Scientist: The target is a bacterial RmlD-like substrate binding domain-containing protein: MPLDNIPSPSNIIDKLVTYEKIIDVENSLTVIEDMIAVFHKLMEQKATGIFHVTNPGTIRHKEIIEMYQKIVDSSITKEWISNDELVKQGLAVKGRSNNCLQSNNLEKVGIKMRPVKEAVRDTLVKYAKLKENM

The starting nanobody, numbered sequentially, is: QVQLVESGGRLVQTGGSLRLSCAASGDTFRIIIVGWFRQAPGKEREFVAAILWNPPGKYYADSVAGRFTISRDNAKNTVALQMNSLKPEDTAIYYCAALVERSRNNFTLYWGQGTQVTVSS

Predicted structure:
């Protein structure tokens, strides 16, 4: 799922804000602005092949919402469900992996993306500015 | 697999307009972003414009903002670049490219062969 500075129904920011109950997972994700920057760099290098495009590191959904509360709107609240609690309640299979992925083979072609937590924070700052004008 | 075919490049006069088209075929549901890039003789390839497939978002290089418009026609699986107020500096081979998701977080970059745009003074 894309994390974008533009408010929209497909943006993970908007999905997390809308949901009453959220699974607190740690995931890899890709910030849209950085995906476009990678696309730009791959084109400049005339690169070919298959690329794993994610911001390096991981971030929890809870961390994204905590940043949102600090940067965008402090009034939102959420009920958090751990993945382990879902397994206990029979809503998920025990041992279901969180989608944590290492940063990828872009480094082999000389492309470095900024850390995911830095990228998400910057995106939320831009998101907040755009939301003020809506 | 996704295939991209550019069309519409030709000679035009300064101040003129031109519409480029990029026809996408294959698994277009997996396309994340389509972009236009250009390369003038002796210069590096540079970004022109891009359109995010879902959700829709449009991005432009500063050098073309306000003059060029990127758009998408889902019925024809095409992405268009409308180029207005053309300048000799816009002379280049224009390439369409797509970033396509193969599996979660694994992407493939597909390229067209390019279409020549020449703007005469």
């Amino acid at each position: 799922m894309p994390l974008d500075n533009i408010p929209s129904p497909s943006n993970i920011i908007d999905k997390l804000v809308t949901y009453e109950k959220i699974i607190d997972v740690e995931n890899s994700l890709t910030v849209i602005e950085d995906m476009i920057a990678v696309f730009h760099k791959l084109m400049e290098q005339k690169a070919t092949g298959i690329f794993h495009v994610t911001n390096p590191g991981t971030i929890r959904h809870k961390e994204i919402i905590e940043m949102y509360q600090k940067i965008v709107d402090s009034s939102i609240t959420k009920e958090w469900i751990s993945n382990d609690e879902l397994v206990k309640q029979g809503l998920a299979v025990k041992g279901r992996s969180n989608n944590c992925l290492q940063s990828n083979n872009l480094e082999k072609v000389g492309i470095k993306m900024r850390p995911v937590k830095e990228a998400v924070r910057d995106t939320l700052v831009k998101y907040a500015k755009l939301k003020e004008n809506m | 697999q996704v295939q991209l075919v550019e069309s519409g490049g030709r000679l035009v006069q300064t101040g003129g307009s031109l519409r480029l088209s990029c026809a996408a075929s294959g698994d277009t549901f997996r396309i994340i972003i389509v972009g236009w890039f250009r390369q003038a003789p002796g210069k590096e390839r540079e970004f022109v414009a891009a359109i995010l497939w879902n959700p829709p978002g449009k991005y432009y290089a500063d050098s073309v903002a306000g003059r060029f418009t990127i758009s998408r026609d889902n019925a024809k699986n095409t992405v268009a670049l409308q180029m207005n107020s053309l300048k000799p500096e816009d002379t280049a081979i224009y390439y369409c490219a797509a970033l396509v998701e193969r599996s979660r977080n694994n992407f493939t970059l597909y390229w067209g062969q390019g279409t020549q745009v020449t703007v005469s003074s």

All structures and binding effects here are computed, and only experiments could confirm them.

Scientist: The first trial is Ala98→Val in the nanobody's CDR3, where alanine grazes the target's Phe39. What happens?

Colleague: The swap is expected to hurt. No reliable binding arrangement emerges, and such a faint original contact doesn't explain why.

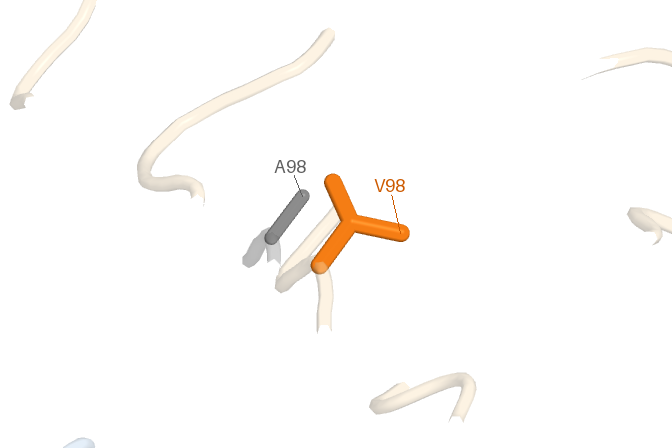
Ala98→Val, with no target residue close enough to draw; close-ups show old side chains in gray, new ones in orange and target residues in blue. Here and below, any dashes link polar atoms that lie close in one sampled model; the text follows the consensus of the predictions, so the two can differ.

Scientist: What about Ile33→Thr/Asn105→Trp? Ile33 in CDR1 touches the target's Ile36 and Phe39. Asn105 in CDR3 meets its His52 and Thr54, with backbone hydrogen bonds to His52 and Val53.

Colleague: This is a poorer predicted binder, with uncertain placement. Polar threonine may suit that hydrophobic patch badly, but either swap could be responsible.

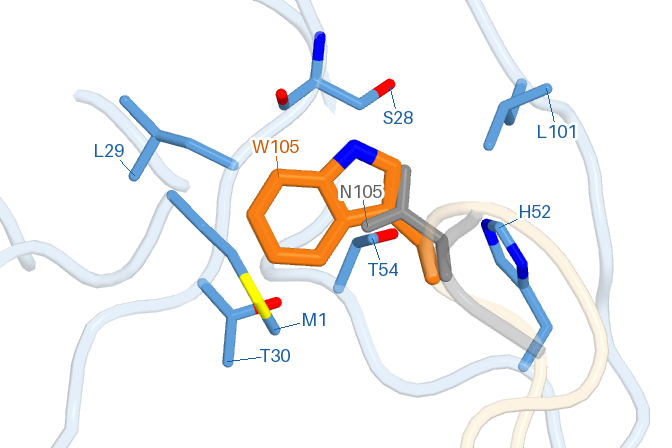
Asn105→Trp near target Ser28, Leu29, His52 and Thr54.

Scientist: And Ile33→Trp/Arg104→Gln? Besides Ile33's contacts, CDR3's Arg104 brushes the target's Asn27, His52 and Asn99.

Colleague: The predicted effect is strongly negative, and the complex is not dependably modelled. Tryptophan may be too bulky, though the lost arginine could also matter.

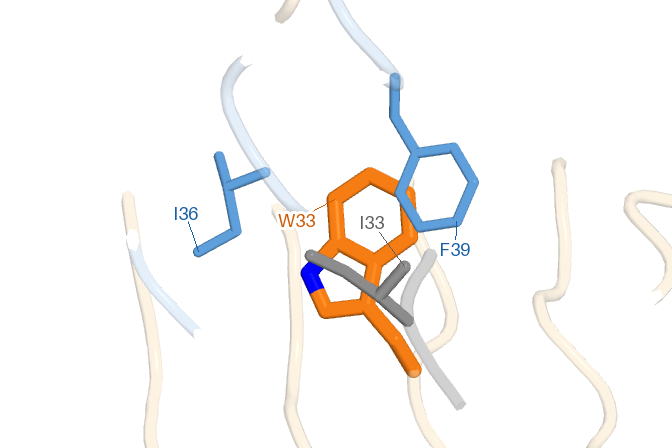
Ile33→Trp beside target Ile36 and Phe39.

Scientist: Suppose Ile33→Val comes alone, at that same patch of target Ile36 and Phe39?

Colleague: It is predicted to be damaging, again without a trustworthy arrangement. Valine is hydrophobic and branched too, so isoleucine's extra reach probably matters.

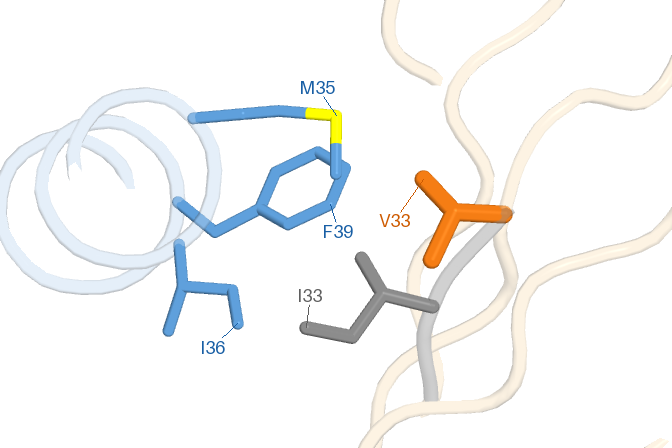
Ile33→Val beside target Met35, Ile36 and Phe39.

Scientist: Next is Pro55→Gly in CDR2. The proline rests against the target's Ser10.

Colleague: That is a far better predicted binder and becomes the incumbent. Glycine only skims Ser10, but the nanobody's Pro56 now meets target Ile6 and Ser8, and its Ile33 reaches Met35. Replacing a rigid proline plausibly lets the loop settle more closely.

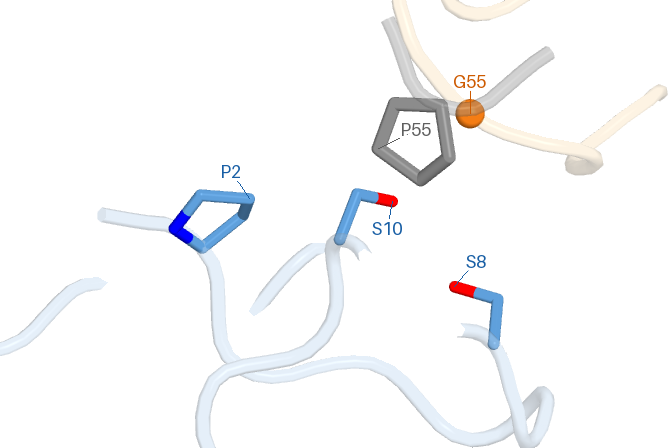
Pro55→Gly near target Pro2, Ser8 and Ser10.

Scientist: On that background, how does Leu99→His fare? This CDR3 leucine lies against target Met35 and Phe39.

Colleague: It is expected to hurt badly. Histidine keeps Phe39 but loses Met35. The nanobody's Ile32 gains contact with Met35, while its Thr108 loses a hydrogen bond to the target's Gly49 backbone. A polar ring seems a poor substitute between these greasy side chains.

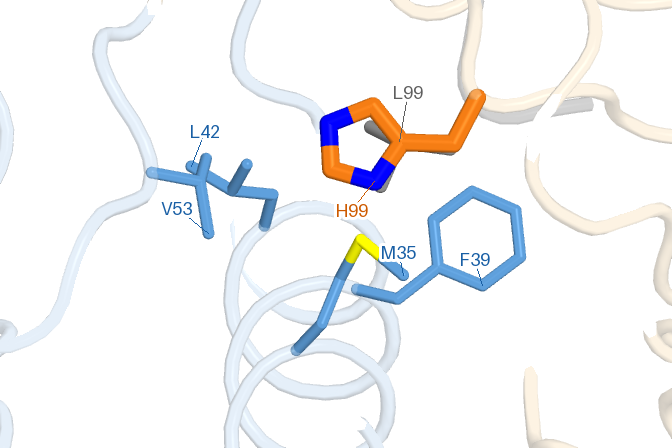
Leu99→His among target Met35, Phe39, Leu42 and Val53.

Scientist: What of Asn54→His in CDR2, where asparagine hardly reaches the target's Ser10?

Colleague: The swap is predicted to be tolerated, with no real change, so the incumbent stays. Histidine is just as distant, suggesting this position contributes little.

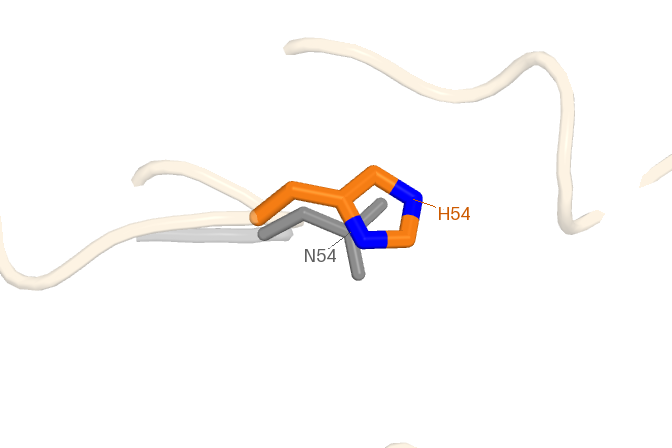
Asn54→His, with no target residue near enough to draw.

Scientist: Then Ala50→Met/Asn54→Tyr, both in CDR2? Ala50 touches the target's Phe39, and Asn54 has that faint Ser10 contact.

Colleague: The predicted effect is neutral, and neither is kept. Methionine spreads across target Ile36, Phe39 and His40, while tyrosine stays marginal. There appears to be room at position 50, but extra contact doesn't guarantee a gain.

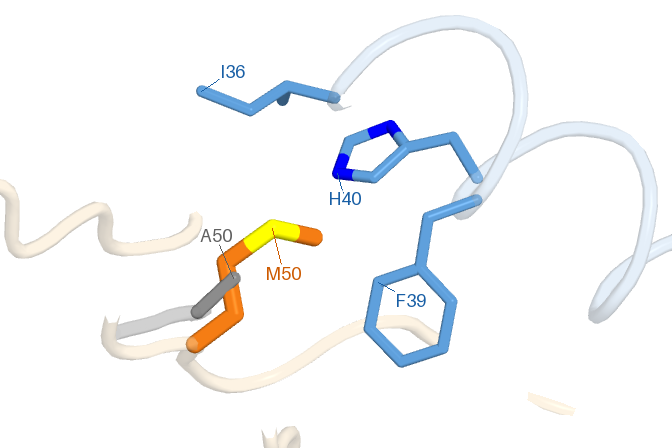
Ala50→Met against target Ile36, Phe39 and His40.

Scientist: How about Tyr59→Asn? This CDR2 tyrosine leans on the target's Ile36.

Colleague: Predicted binding is about the same, leaving the incumbent in place. Asparagine still touches Ile36, so the ring seems dispensable. The nanobody's Asn54 gains a backbone hydrogen bond to target Ser10, while its Trp111 loses contact with Lys46.

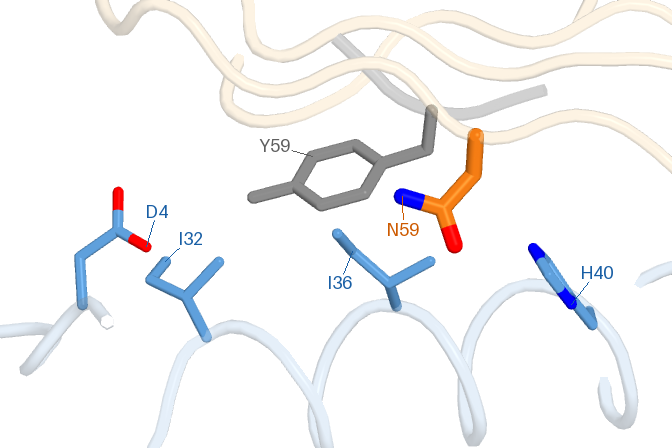
Tyr59→Asn near target Asp4, Ile32, Ile36 and His40.

Scientist: Now Asn105→Phe. In the incumbent, asparagine touches target Thr54 and pairs backbone to backbone with Val53.

Colleague: This is predicted to be advantageous and is carried forward. Phenylalanine preserves both interactions and adds target Ser28 and Leu29. Its ring probably covers surface that asparagine leaves open. The earlier tryptophan came with an Ile33 swap, so it can't tell us the size limit here.

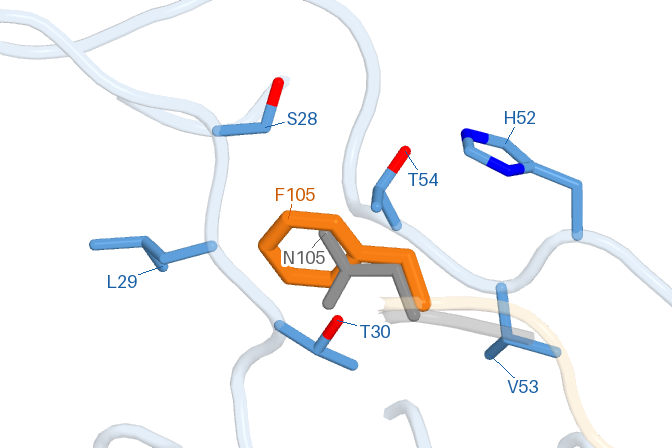
Asn105→Phe beside target Ser28, Leu29, Val53 and Thr54.

Scientist: What does Leu109→Phe do? That CDR3 leucine nestles against target Phe39, Leu42 and Met43.

Colleague: The predicted effect is negative. Phenylalanine keeps those partners, and the nanobody's Phe105 gains target His52. However, its Ala97 loses Met43 and its Trp111 loses Lys46, so the larger ring may nudge its neighbors off the helix.

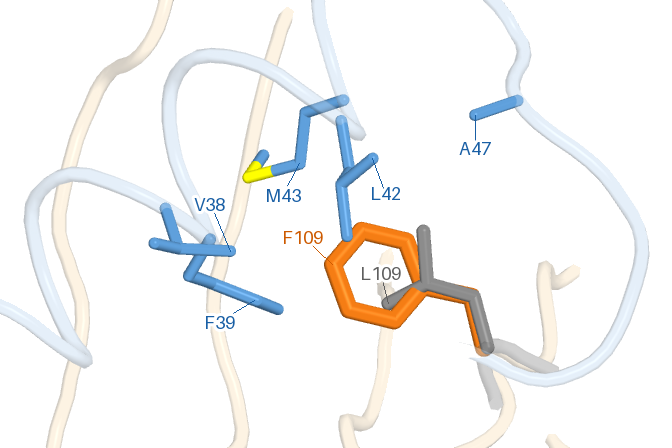
Leu109→Phe against target Phe39, Leu42 and Met43.

Scientist: And Leu99→Val/Phe105→Leu? Leu99 touches target Met35 and Phe39, while Phe105 covers Ser28, Leu29 and Thr54 and bonds to Val53's backbone.

Colleague: Together they give a poorer predicted binder. Valine loses Met35. Leucine loses Leu29 and Thr54, though it keeps the Val53 pairing and adds a backbone hydrogen bond to His52. The nanobody's Ile33 also leaves Ile36 and Phe39. New contacts from its Arg104, Asn106 and Phe107 apparently don't offset the reduced hydrophobic cover, but neither swap can be singled out.

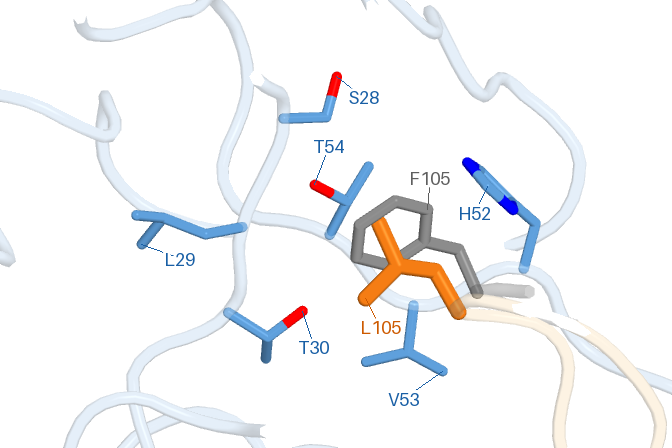
Phe105→Leu near target Ser28, Leu29, His52 and Thr54.

Scientist: Take Ile32→His/Thr108→Glu. The nanobody's Ile32, in CDR1, just grazes target Met35. Thr108, in CDR3, touches target Ile50 and hydrogen-bonds to Gly49's backbone.

Colleague: The pair is expected to help and joins the incumbent. Histidine makes fuller contact with Met35, while glutamate keeps Ile50 but gives up the hydrogen bond. The closer Met35 contact might outweigh that loss, though the credit can't be divided.

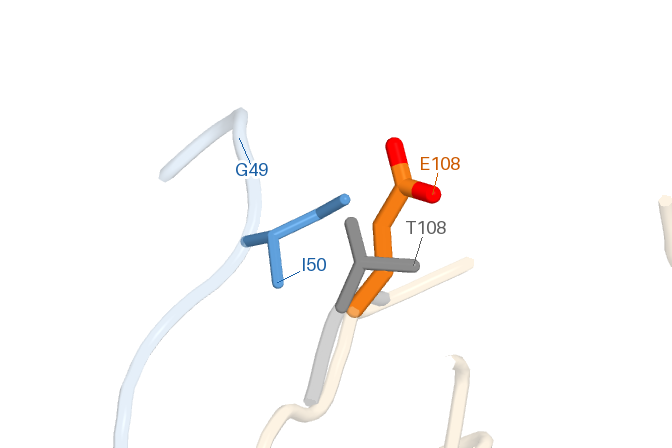
Thr108→Glu beside target Gly49 and Ile50.

Scientist: What about Ile33→Arg? Isoleucine now spans target Met35, Ile36 and Phe39.

Colleague: It is predicted to be severely damaging. Arginine retains only Phe39. The nanobody's Ala50, Leu52 and Pro56 also lose target Phe39, Ile32 and Ile6, respectively. A long, charged side chain likely disrupts this snug hydrophobic patch.

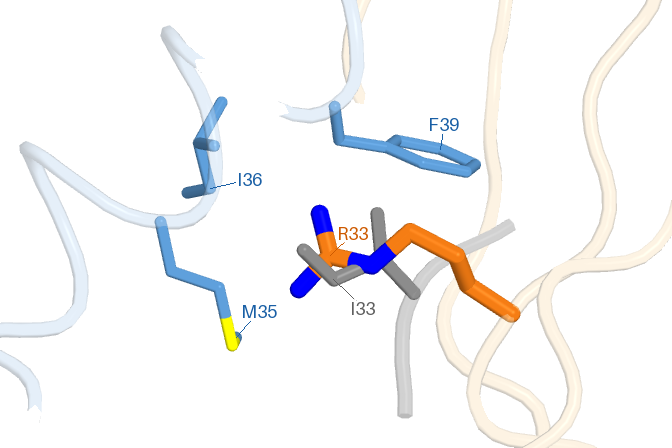
Ile33→Arg near target Met35, Ile36 and Phe39.

Scientist: Consider Gly35→Val/Leu52→Phe. Gly35 in CDR1 scarcely meets the target's Phe39, and Leu52 in CDR2 touches its Ile32.

Colleague: The result is a much poorer predicted binder. Valine contacts Phe39, phenylalanine keeps Ile32, and the nanobody's Phe47, Pro56 and Tyr59 gain contacts. Yet its Ile33 loses Met35 and Ile36, and its Phe37 loses Phe39. Added bulk from either swap may displace these central interactions.

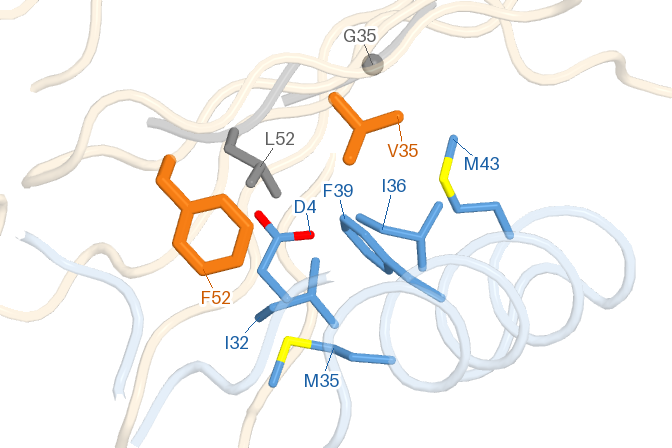
Leu52→Phe and Gly35→Val near target Ile32, Met35, Ile36 and Phe39.

Scientist: And Tyr59→Ile/Leu109→Trp? Tyr59 touches target Ile36, and Leu109 sits against Phe39, Leu42 and Met43.

Colleague: The predicted effect is heavily negative, with no credible placement. Crowding by tryptophan would fit the phenylalanine result at 109, but isoleucine at 59 may contribute.

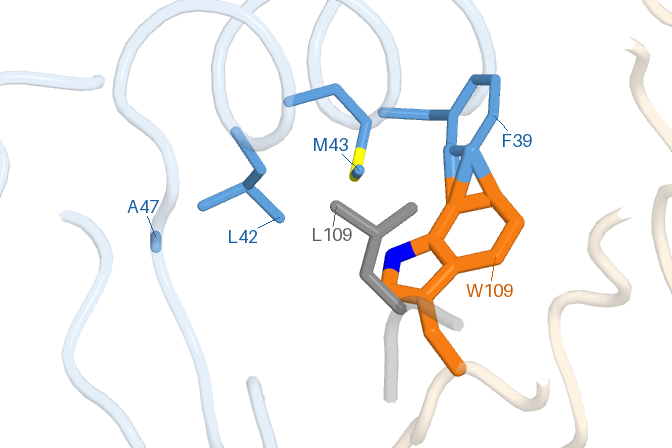
Leu109→Trp near target Phe39, Leu42, Met43 and Ala47.

Scientist: Which design is best overall?

Colleague: The one carrying Ile32→His/Pro55→Gly/Asn105→Phe/Thr108→Glu. It is a far better predicted binder than the start, with a confidently modelled interface: QVQLVESGGRLVQTGGSLRLSCAASGDTFRIHIVGWFRQAPGKEREFVAAILWNGPGKYYADSVAGRFTISRDNAKNTVALQMNSLKPEDTAIYYCAALVERSRFNFELYWGQGTQVTVSS

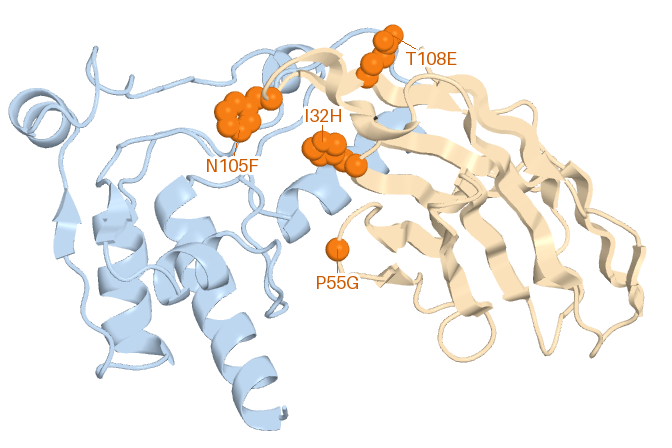
The final complex, with the target pale blue, the nanobody pale orange and side chains differing from the start as orange spheres.

Scientist: So what does this target want from a binder?

Colleague: The predictions favor closely fitted hydrophobic cover over its Met35, Ile36, Phe39, Leu42 and Met43. The nanobody supplies this through Ile33, Leu99 and Leu109, supported by framework Phe37 and Trp111. They also favor CDR3 backbone pairing, from positions 105 and 107 to target Val53 and Phe51, with phenylalanine at 105 reaching Ser28 and Leu29.

In the binder, flexible glycine is preferred at 55, and His32 with Glu108 is favored as a pair. Positions 54 and 59 accept some variation, as does 50. The predictions argue against shortening or charging Ile33, making Leu99 polar, enlarging Ala98 or Leu109, and adding bulk at 35 and 52 together.